# Mutations in a minibinder against thiol peroxidase

The target was thiol peroxidase from Bacillota.

Target sequence: MKVTFQGAPLTLEGTQVKVGDTAPNFTAVGNDLNPVSLNDTKGKRVFLSVPSIDTPVCDMEVRKFNTEASKLSNVEVYTISMDLPFAQARWCGAAGIENVKTVSDYKDREFGKNYGVYINELGLLSRAVFVVDENNKVVYVEYLQEITEEPNYEAVLNALK

Starting binder sequence: GREEERERMFAKFLSDDEEEVSEALDYVLENEYFRAFNIFLAEYPERFDEIADRVVRLWQERR

All structures and binding outcomes reported here were computed, not measured.

## 1. Binder positions 25 and 59

The starting binder, the first template, received two mutations: leucine 25 to tyrosine and tryptophan 59 to histidine. Leu25, in helix 2, had rested on target Phe86, and Trp59, in helix 4, on target Leu33, Phe86 and Ala89. After these mutations, predicted affinity was higher, and the variant became the template.

Tyr25 lay against target Leu84, and His59 kept only Phe86. Binder Arg35 and Ile39 gained contacts with target Leu124 and Leu122, respectively, so the pair may have let helix 3 settle more favorably.

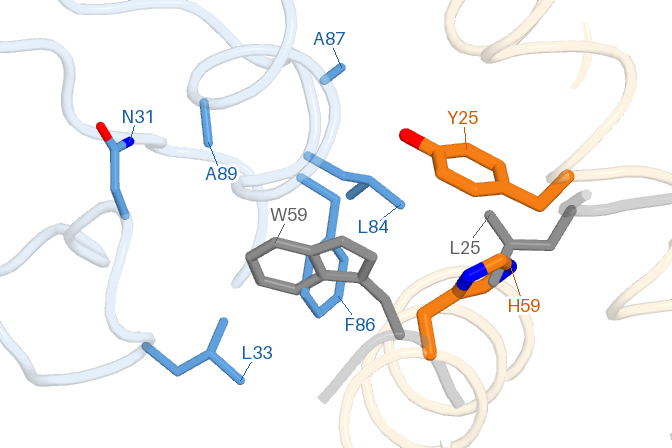
Leucine 25 to tyrosine and tryptophan 59 to histidine, with old side chains gray, new ones orange, and target residues, including Leu33, Leu84 and Phe86, blue. Each close-up shows one of several predicted models, with close polar atoms joined by dashes; some don't hold up in repeat predictions, and the text doesn't count them.

## 2. Binder positions 34 and 42

In helix 3, phenylalanine 34 was changed to asparagine and alanine 42 to serine. Phe34 had touched target Ile53, Asp54 and Ala87, and Ala42 target Leu122. The modelled affinity conferred by the pair exceeded the template's, and both mutations were kept.

Asn34 gave up that packing but retained a backbone hydrogen bond to target Asp54. Ser42 stayed on target Leu122 and hydrogen-bonded to the Glu121 backbone. Small polar residues may suit these acidic surroundings, although their contributions were not separated.

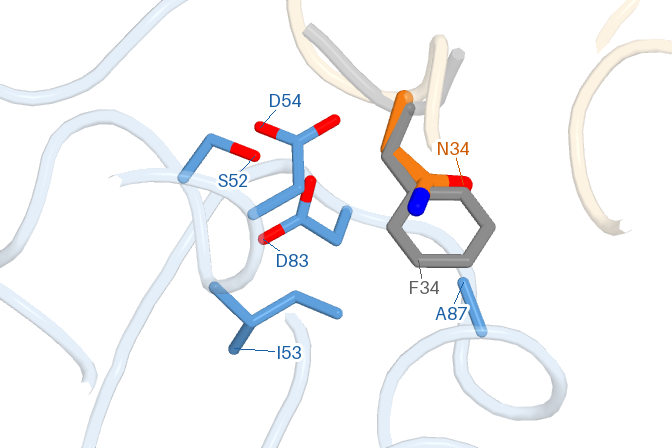
Phenylalanine 34 to asparagine, beside target Ile53, Asp54 and Ala87.

## 3. Binder positions 38 and 59

This step changed asparagine 38 to glutamine and histidine 59 back to tryptophan. Asn38, in helix 3, had hydrogen-bonded to the target's Met82 backbone and packed against Met82 and Leu124; His59 had touched target Phe86. All told, the variant was predicted to bind far more weakly and was discarded.

The binder shifted, with Trp59 spreading over target Asn31, Leu33, Pro85, Phe86 and Ala89. Gln38 only grazed the target, and binder Asn34 lost its bond to target Asp54. The bulky indole may have drawn helix 3 out of place.

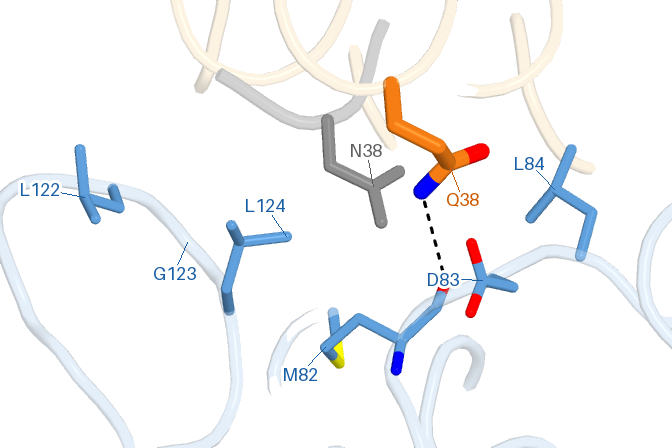
Asparagine 38 to glutamine, near target Met82, Asp83 and Leu84.

## 4. Binder positions 38 and 53

Asparagine 38 was mutated to leucine and aspartate 53 to arginine. Asn38 had bonded to the target's Met82 backbone, while Asp53, in helix 4, had formed a salt bridge with target Lys107. The variant was computed to associate far less readily than the template, which was retained.

No reliable binding geometry emerged. Leucine cannot make a side-chain hydrogen bond, and arginine would set a positive charge beside target Lys107; either could have contributed.

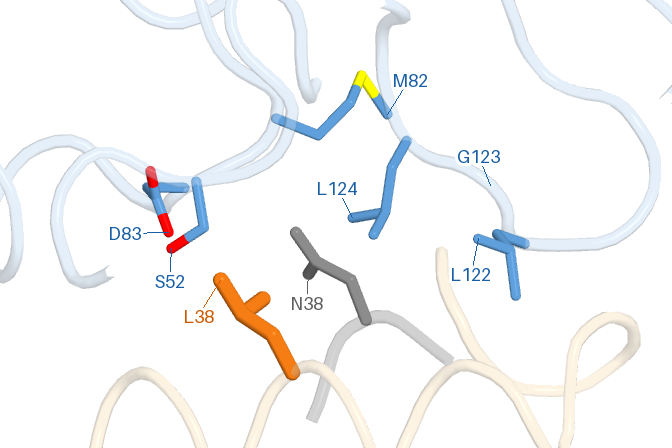
Asparagine 38 to leucine, with target Met82, Asp83 and Leu124.

## 5. Binder positions 38 and 48

Asparagine 38 to glutamine was next paired with phenylalanine 48 to arginine. Asn38 had contacted target Met82 and Leu124, and Phe48, in helix 4, target Met82 and Arg109. After the mutations, predicted affinity was higher, and this variant became the template.

Gln38 preserved the asparagine's contacts. Arg48 hydrogen-bonded to target Tyr118 despite the nearby positive charge of Arg109, and binder Asn34 added a hydrogen bond to target Asp54. These gains perhaps outweighed the loss of binder Ser42's bond and the approach of binder Glu32 to target Asp54. Glutamine's acceptance here pointed to Trp59 as the likelier problem in step 3.

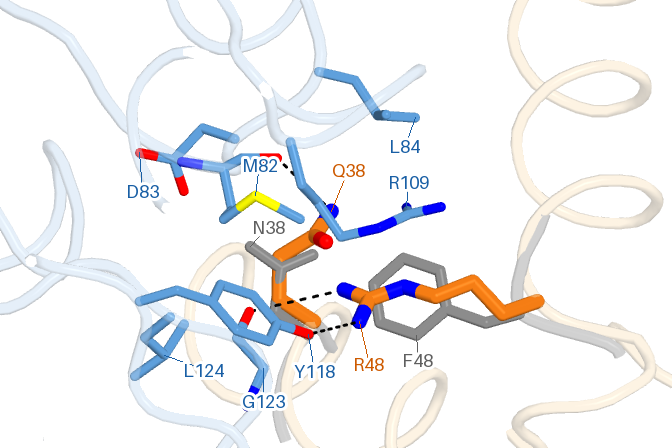
Asparagine 38 to glutamine and phenylalanine 48 to arginine, among target Met82, Arg109, Tyr118 and Leu124.

## 6. Binder positions 52 and 55

In helix 4, alanine 52 was changed to leucine and valine 55 to phenylalanine. Ala52 had sat against target Tyr106, and Val55 against target Leu84. The expected affinity trailed the template's by a wide margin, and neither mutation was kept.

The binder could not be placed with confidence. Both side chains had grown, suggesting that this face of the helix lacked room for the combined bulk.

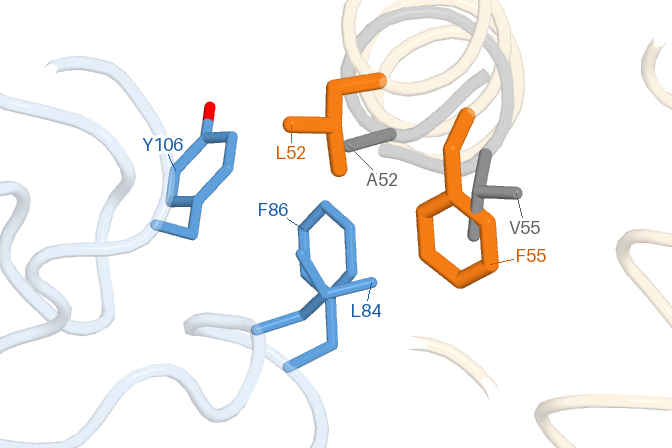
Alanine 52 to leucine and valine 55 to phenylalanine, with target Leu84, Phe86 and Tyr106.

## 7. Binder positions 32 and 48

Glutamate 32, in a loop, was mutated to glutamine and arginine 48 to methionine. Each had faced a like charge, Glu32 at target Asp54 and Arg48 at target Arg109; Arg48 had also bonded to target Tyr118. Overall, the variant was predicted to bind about as well as the template, which stayed in place.

Both new residues made only marginal contact, while binder Ser42 bonded to the target's Leu122 backbone. Relief of repulsion may have offset the lost bond to target Tyr118.

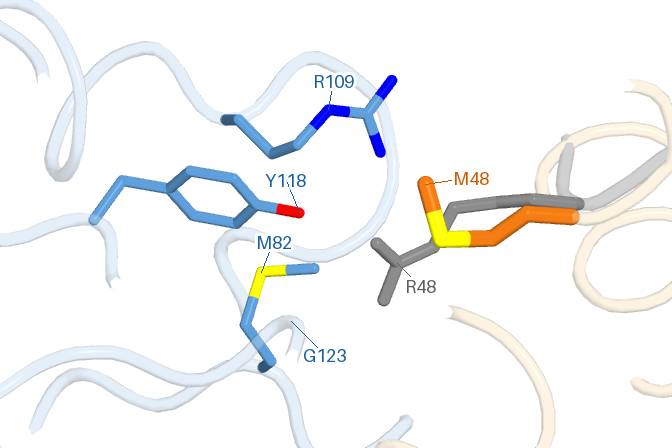
Arginine 48 to methionine, near target Arg109 and Tyr118.

## 8. Binder positions 25 and 42

Two starting residues were restored by changing tyrosine 25 to leucine and serine 42 to alanine. Tyr25 had leaned on target Leu84, whereas Ser42 only skimmed target Glu121, Leu122 and Gly123. The modelled variant associated less readily than the template and was set aside.

Leu25 turned to target Phe86, as did binder Leu29 and Val55, and binder Asn34 lost its packing against target Asp54. Ala42 remained peripheral. The rearrangement hinted at position 25 but did not exclude a role for the serine.

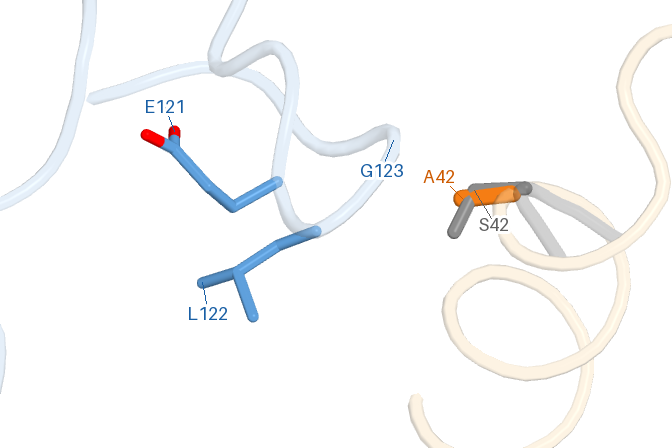
Serine 42 to alanine, beside target Glu121, Leu122 and Gly123.

## 9. Binder positions 25 and 34

Tyrosine 25 to leucine was then combined with asparagine 34 to alanine. Tyr25 had touched target Leu84; Asn34 had hydrogen-bonded to target Asp54 and packed against it and Ala87. After these mutations, computed affinity was far lower, and the template was retained.

No dependable complex was obtained. The drop was larger than in step 8, which shared Leu25, suggesting that the binder's Asn34 side chain helped anchor helix 3.

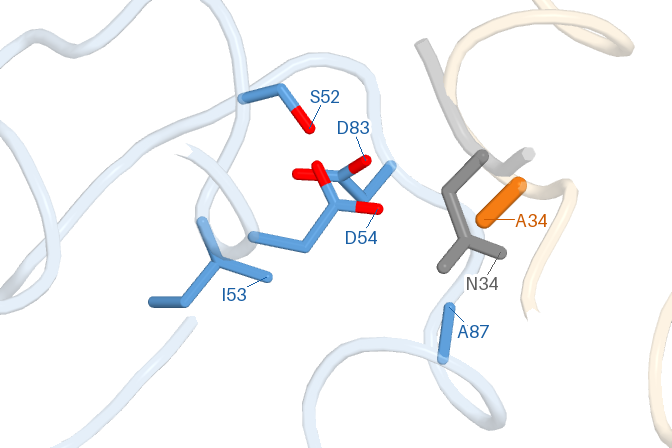
Asparagine 34 to alanine, with target Asp54 and Ala87.

## 10. Binder positions 25 and 63

Tyrosine 25 was changed to isoleucine and the terminal arginine 63 to serine. They had contacted target Leu84 and Phe86, respectively. The predicted affinity roughly equalled the template's, and the pair was not adopted.

Ile25 lay on target Phe86, joined by binder Leu29 and Val55, while Ser63 made no lasting contact. New hydrophobic packing may have compensated for what was lost, so neither original residue appeared indispensable.

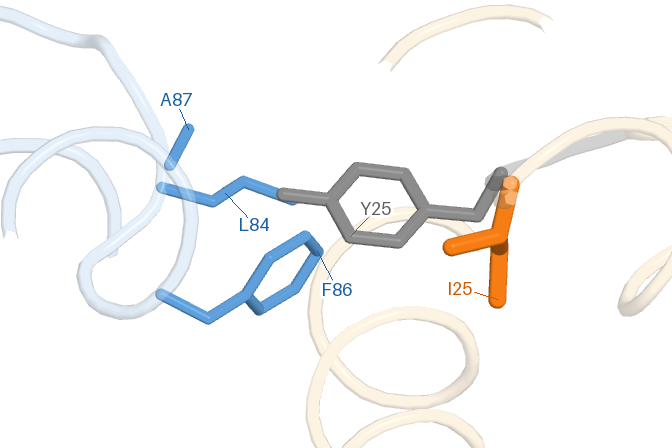
Tyrosine 25 to isoleucine, near target Leu84, Phe86 and Ala87.

## 11. Binder positions 38 and 49

This step changed glutamine 38 to leucine and aspartate 49, in helix 4, to arginine. Gln38 had bonded to the target's Met82 backbone, and Asp49 had formed a salt bridge with target Arg109. On balance, the variant was expected to bind much like the template and did not replace it.

Leu38 packed against target Met82, Asp83 and Leu124. Arg49 formed a salt bridge with target Asp108 and bonded to the Lys107 backbone, while binder Asp53 lost its bridge to that lysine. The exchanges apparently balanced. Leucine's tolerance here made binder Arg53 the stronger suspect in step 4.

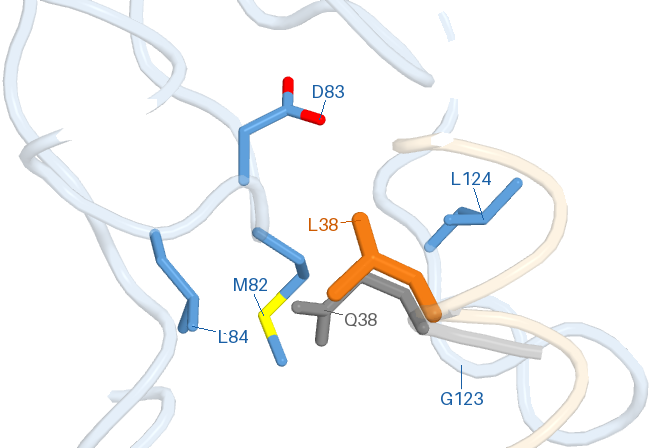
Glutamine 38 to leucine, beside target Met82, Asp83 and Leu124.

## 12. Binder positions 30 and 42

Glutamate 30, in helix 2, was mutated to phenylalanine and serine 42 to alanine. Glu30 had only brushed target Arg90, and Ser42 target Glu121 to Gly123. The variant was predicted to associate far less readily than the template and was dropped.

Both new residues remained peripheral, and binder Leu29 gained a backbone hydrogen bond to target Arg90. The contacts did not explain the loss.

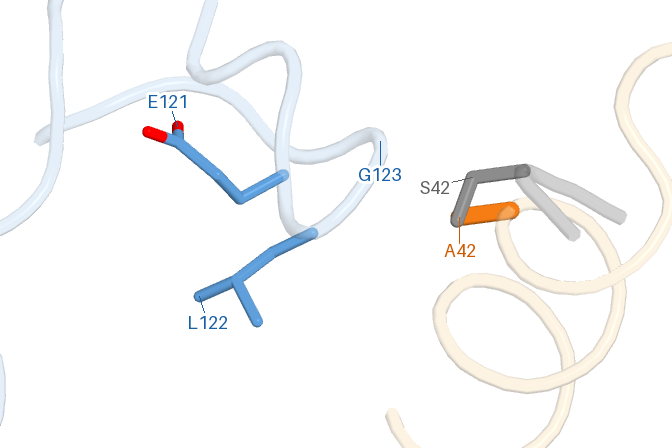
Serine 42 to alanine, with target Glu121, Leu122 and Gly123.

## 13. Binder positions 30 and 55

Glutamate 30 was changed to glutamine and valine 55 to methionine. Glu30 had lain at the edge of target Arg90, and Val55 against target Leu84. After the mutations, modelled affinity was much lower, and neither was kept.

Gln30 stayed marginal. Met55 covered target Leu84 and Phe86, while binder Tyr25 and Val56 lost contact with that leucine, suggesting crowding. As in step 12, removing a negative charge near target Arg90 may also have mattered.

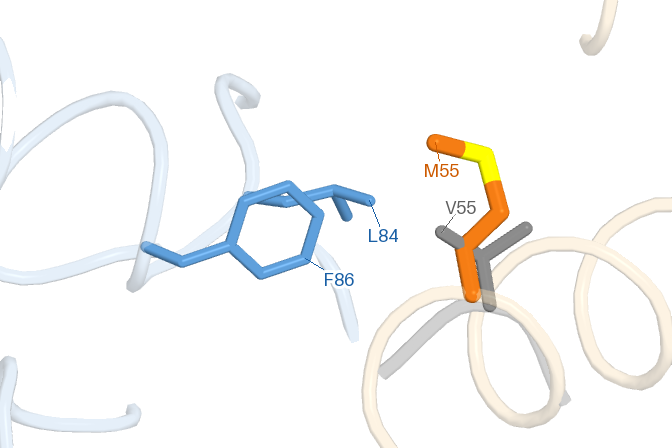
Valine 55 to methionine, near target Leu84 and Phe86.

## 14. Binder positions 25 and 56

Tyrosine 25 was mutated to tryptophan and valine 56, in helix 4, to isoleucine. Tyr25 had touched target Leu84, and Val56 had nestled among target Leu33, Leu84, Phe86 and Tyr106. The computed affinity fell far short of the template's, and the pair was rejected.

Trp25 still reached target Leu84, but Ile56 did not, and binder Asn34 lost packing and a hydrogen bond at target Asp54. Extra bulk at either position may have disturbed the fit of helix 3.

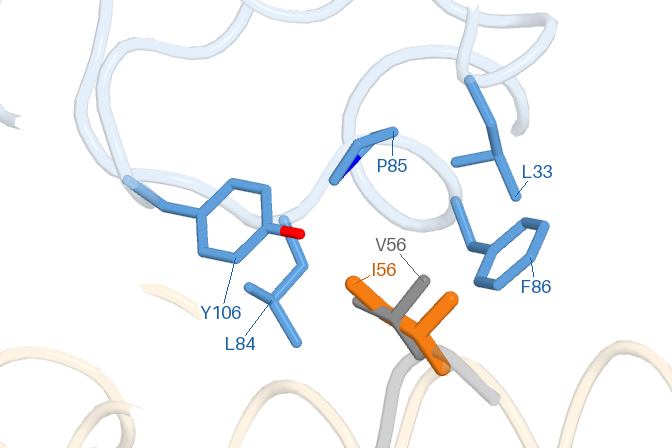
Valine 56 to isoleucine, among target Leu33, Leu84, Phe86 and Tyr106.

## 15. Binder positions 29 and 59

Leucine 29, in helix 2, was changed to glutamate and histidine 59 to phenylalanine. Leu29 had rested on target Ala87 and Arg90, and His59 on target Phe86. All told, the variant was predicted to bind far more weakly, leaving the template unchanged.

The binder moved, placing Glu29 on target Phe86 and Phe59 on target Leu33, Pro85 and Phe86. Binder Asn34 lost its backbone bond to target Asp54, echoing step 3. A larger, more hydrophobic ring at position 59 may have displaced the binder, though a carboxylate against a nonpolar surface was probably also costly.

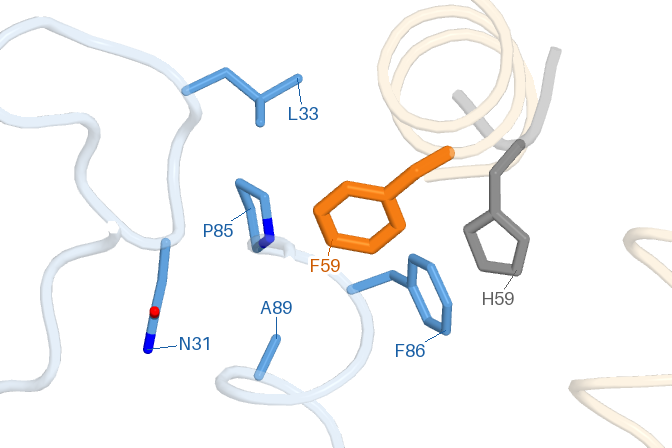
Histidine 59 to phenylalanine, beside target Leu33, Pro85 and Phe86.

## 16. Binder positions 25 and 38

Tyrosine 25 was mutated to histidine and glutamine 38 to arginine. Tyr25 had contacted target Leu84, and Gln38 target Met82 and Leu124. The variant was expected to associate far less readily than the template and was discarded.

Its position on the target was uncertain. Arginine may have been too long and charged for a site that accepted asparagine, glutamine and leucine, but histidine could have shared responsibility.

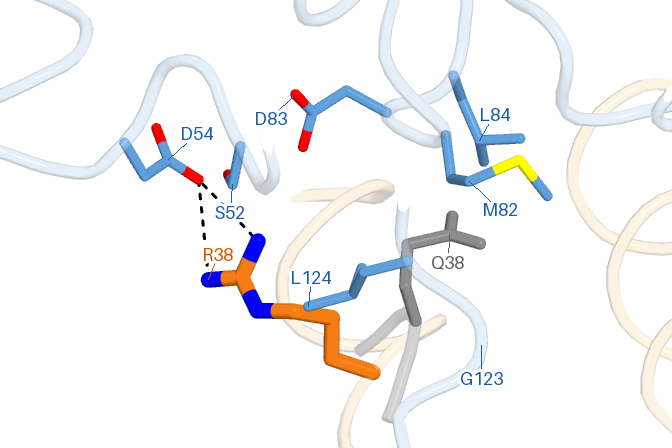
Glutamine 38 to arginine, with target Met82, Asp83 and Leu124.

## The final design and the target's preferences

The best design came from step 5 and was predicted to bind far better than the start. It carried Tyr25, Asn34, Gln38, Ser42, Arg48 and His59.

Final binder sequence: GREEERERMFAKFLSDDEEEVSEAYDYVLENEYNRAFQIFLSEYPERRDEIADRVVRLHQERR

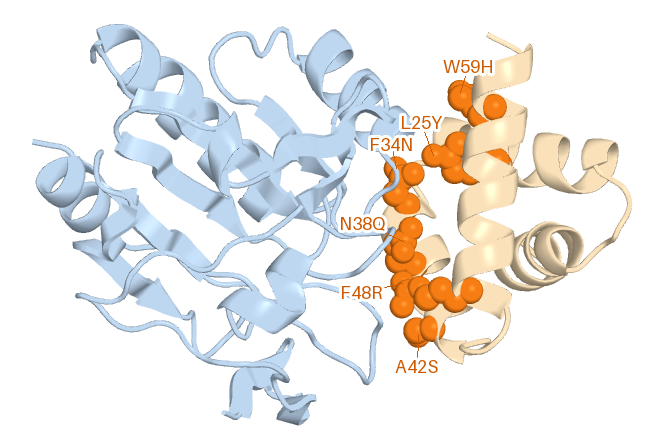
The whole final complex, with the target pale blue, the binder pale orange, and side chains that differ from the start as orange spheres.

Because mutations came in pairs, preferences at single positions remained inferences. The predictions favored compact hydrophobic residues, binder Ala52, Val55 and Val56, against the target's Leu33, Leu84, Phe86 and Tyr106 patch, flanked by binder Leu29, His59 and tyrosine or isoleucine at 25. In helix 3, they favored Asn34 bonding to target Asp54 and an uncharged, medium-sized residue at 38 beside target Met82 and Leu124. Binder Asp49 and Asp53 complemented target Arg109 and Lys107, although position 49 tolerated arginine and position 48 accepted arginine or methionine.

The predictions disfavored variants with added bulk at binder positions 52, 55 or 56, tryptophan or phenylalanine at 59, arginine at 38 or 53, alanine at 34, or loss of Glu30.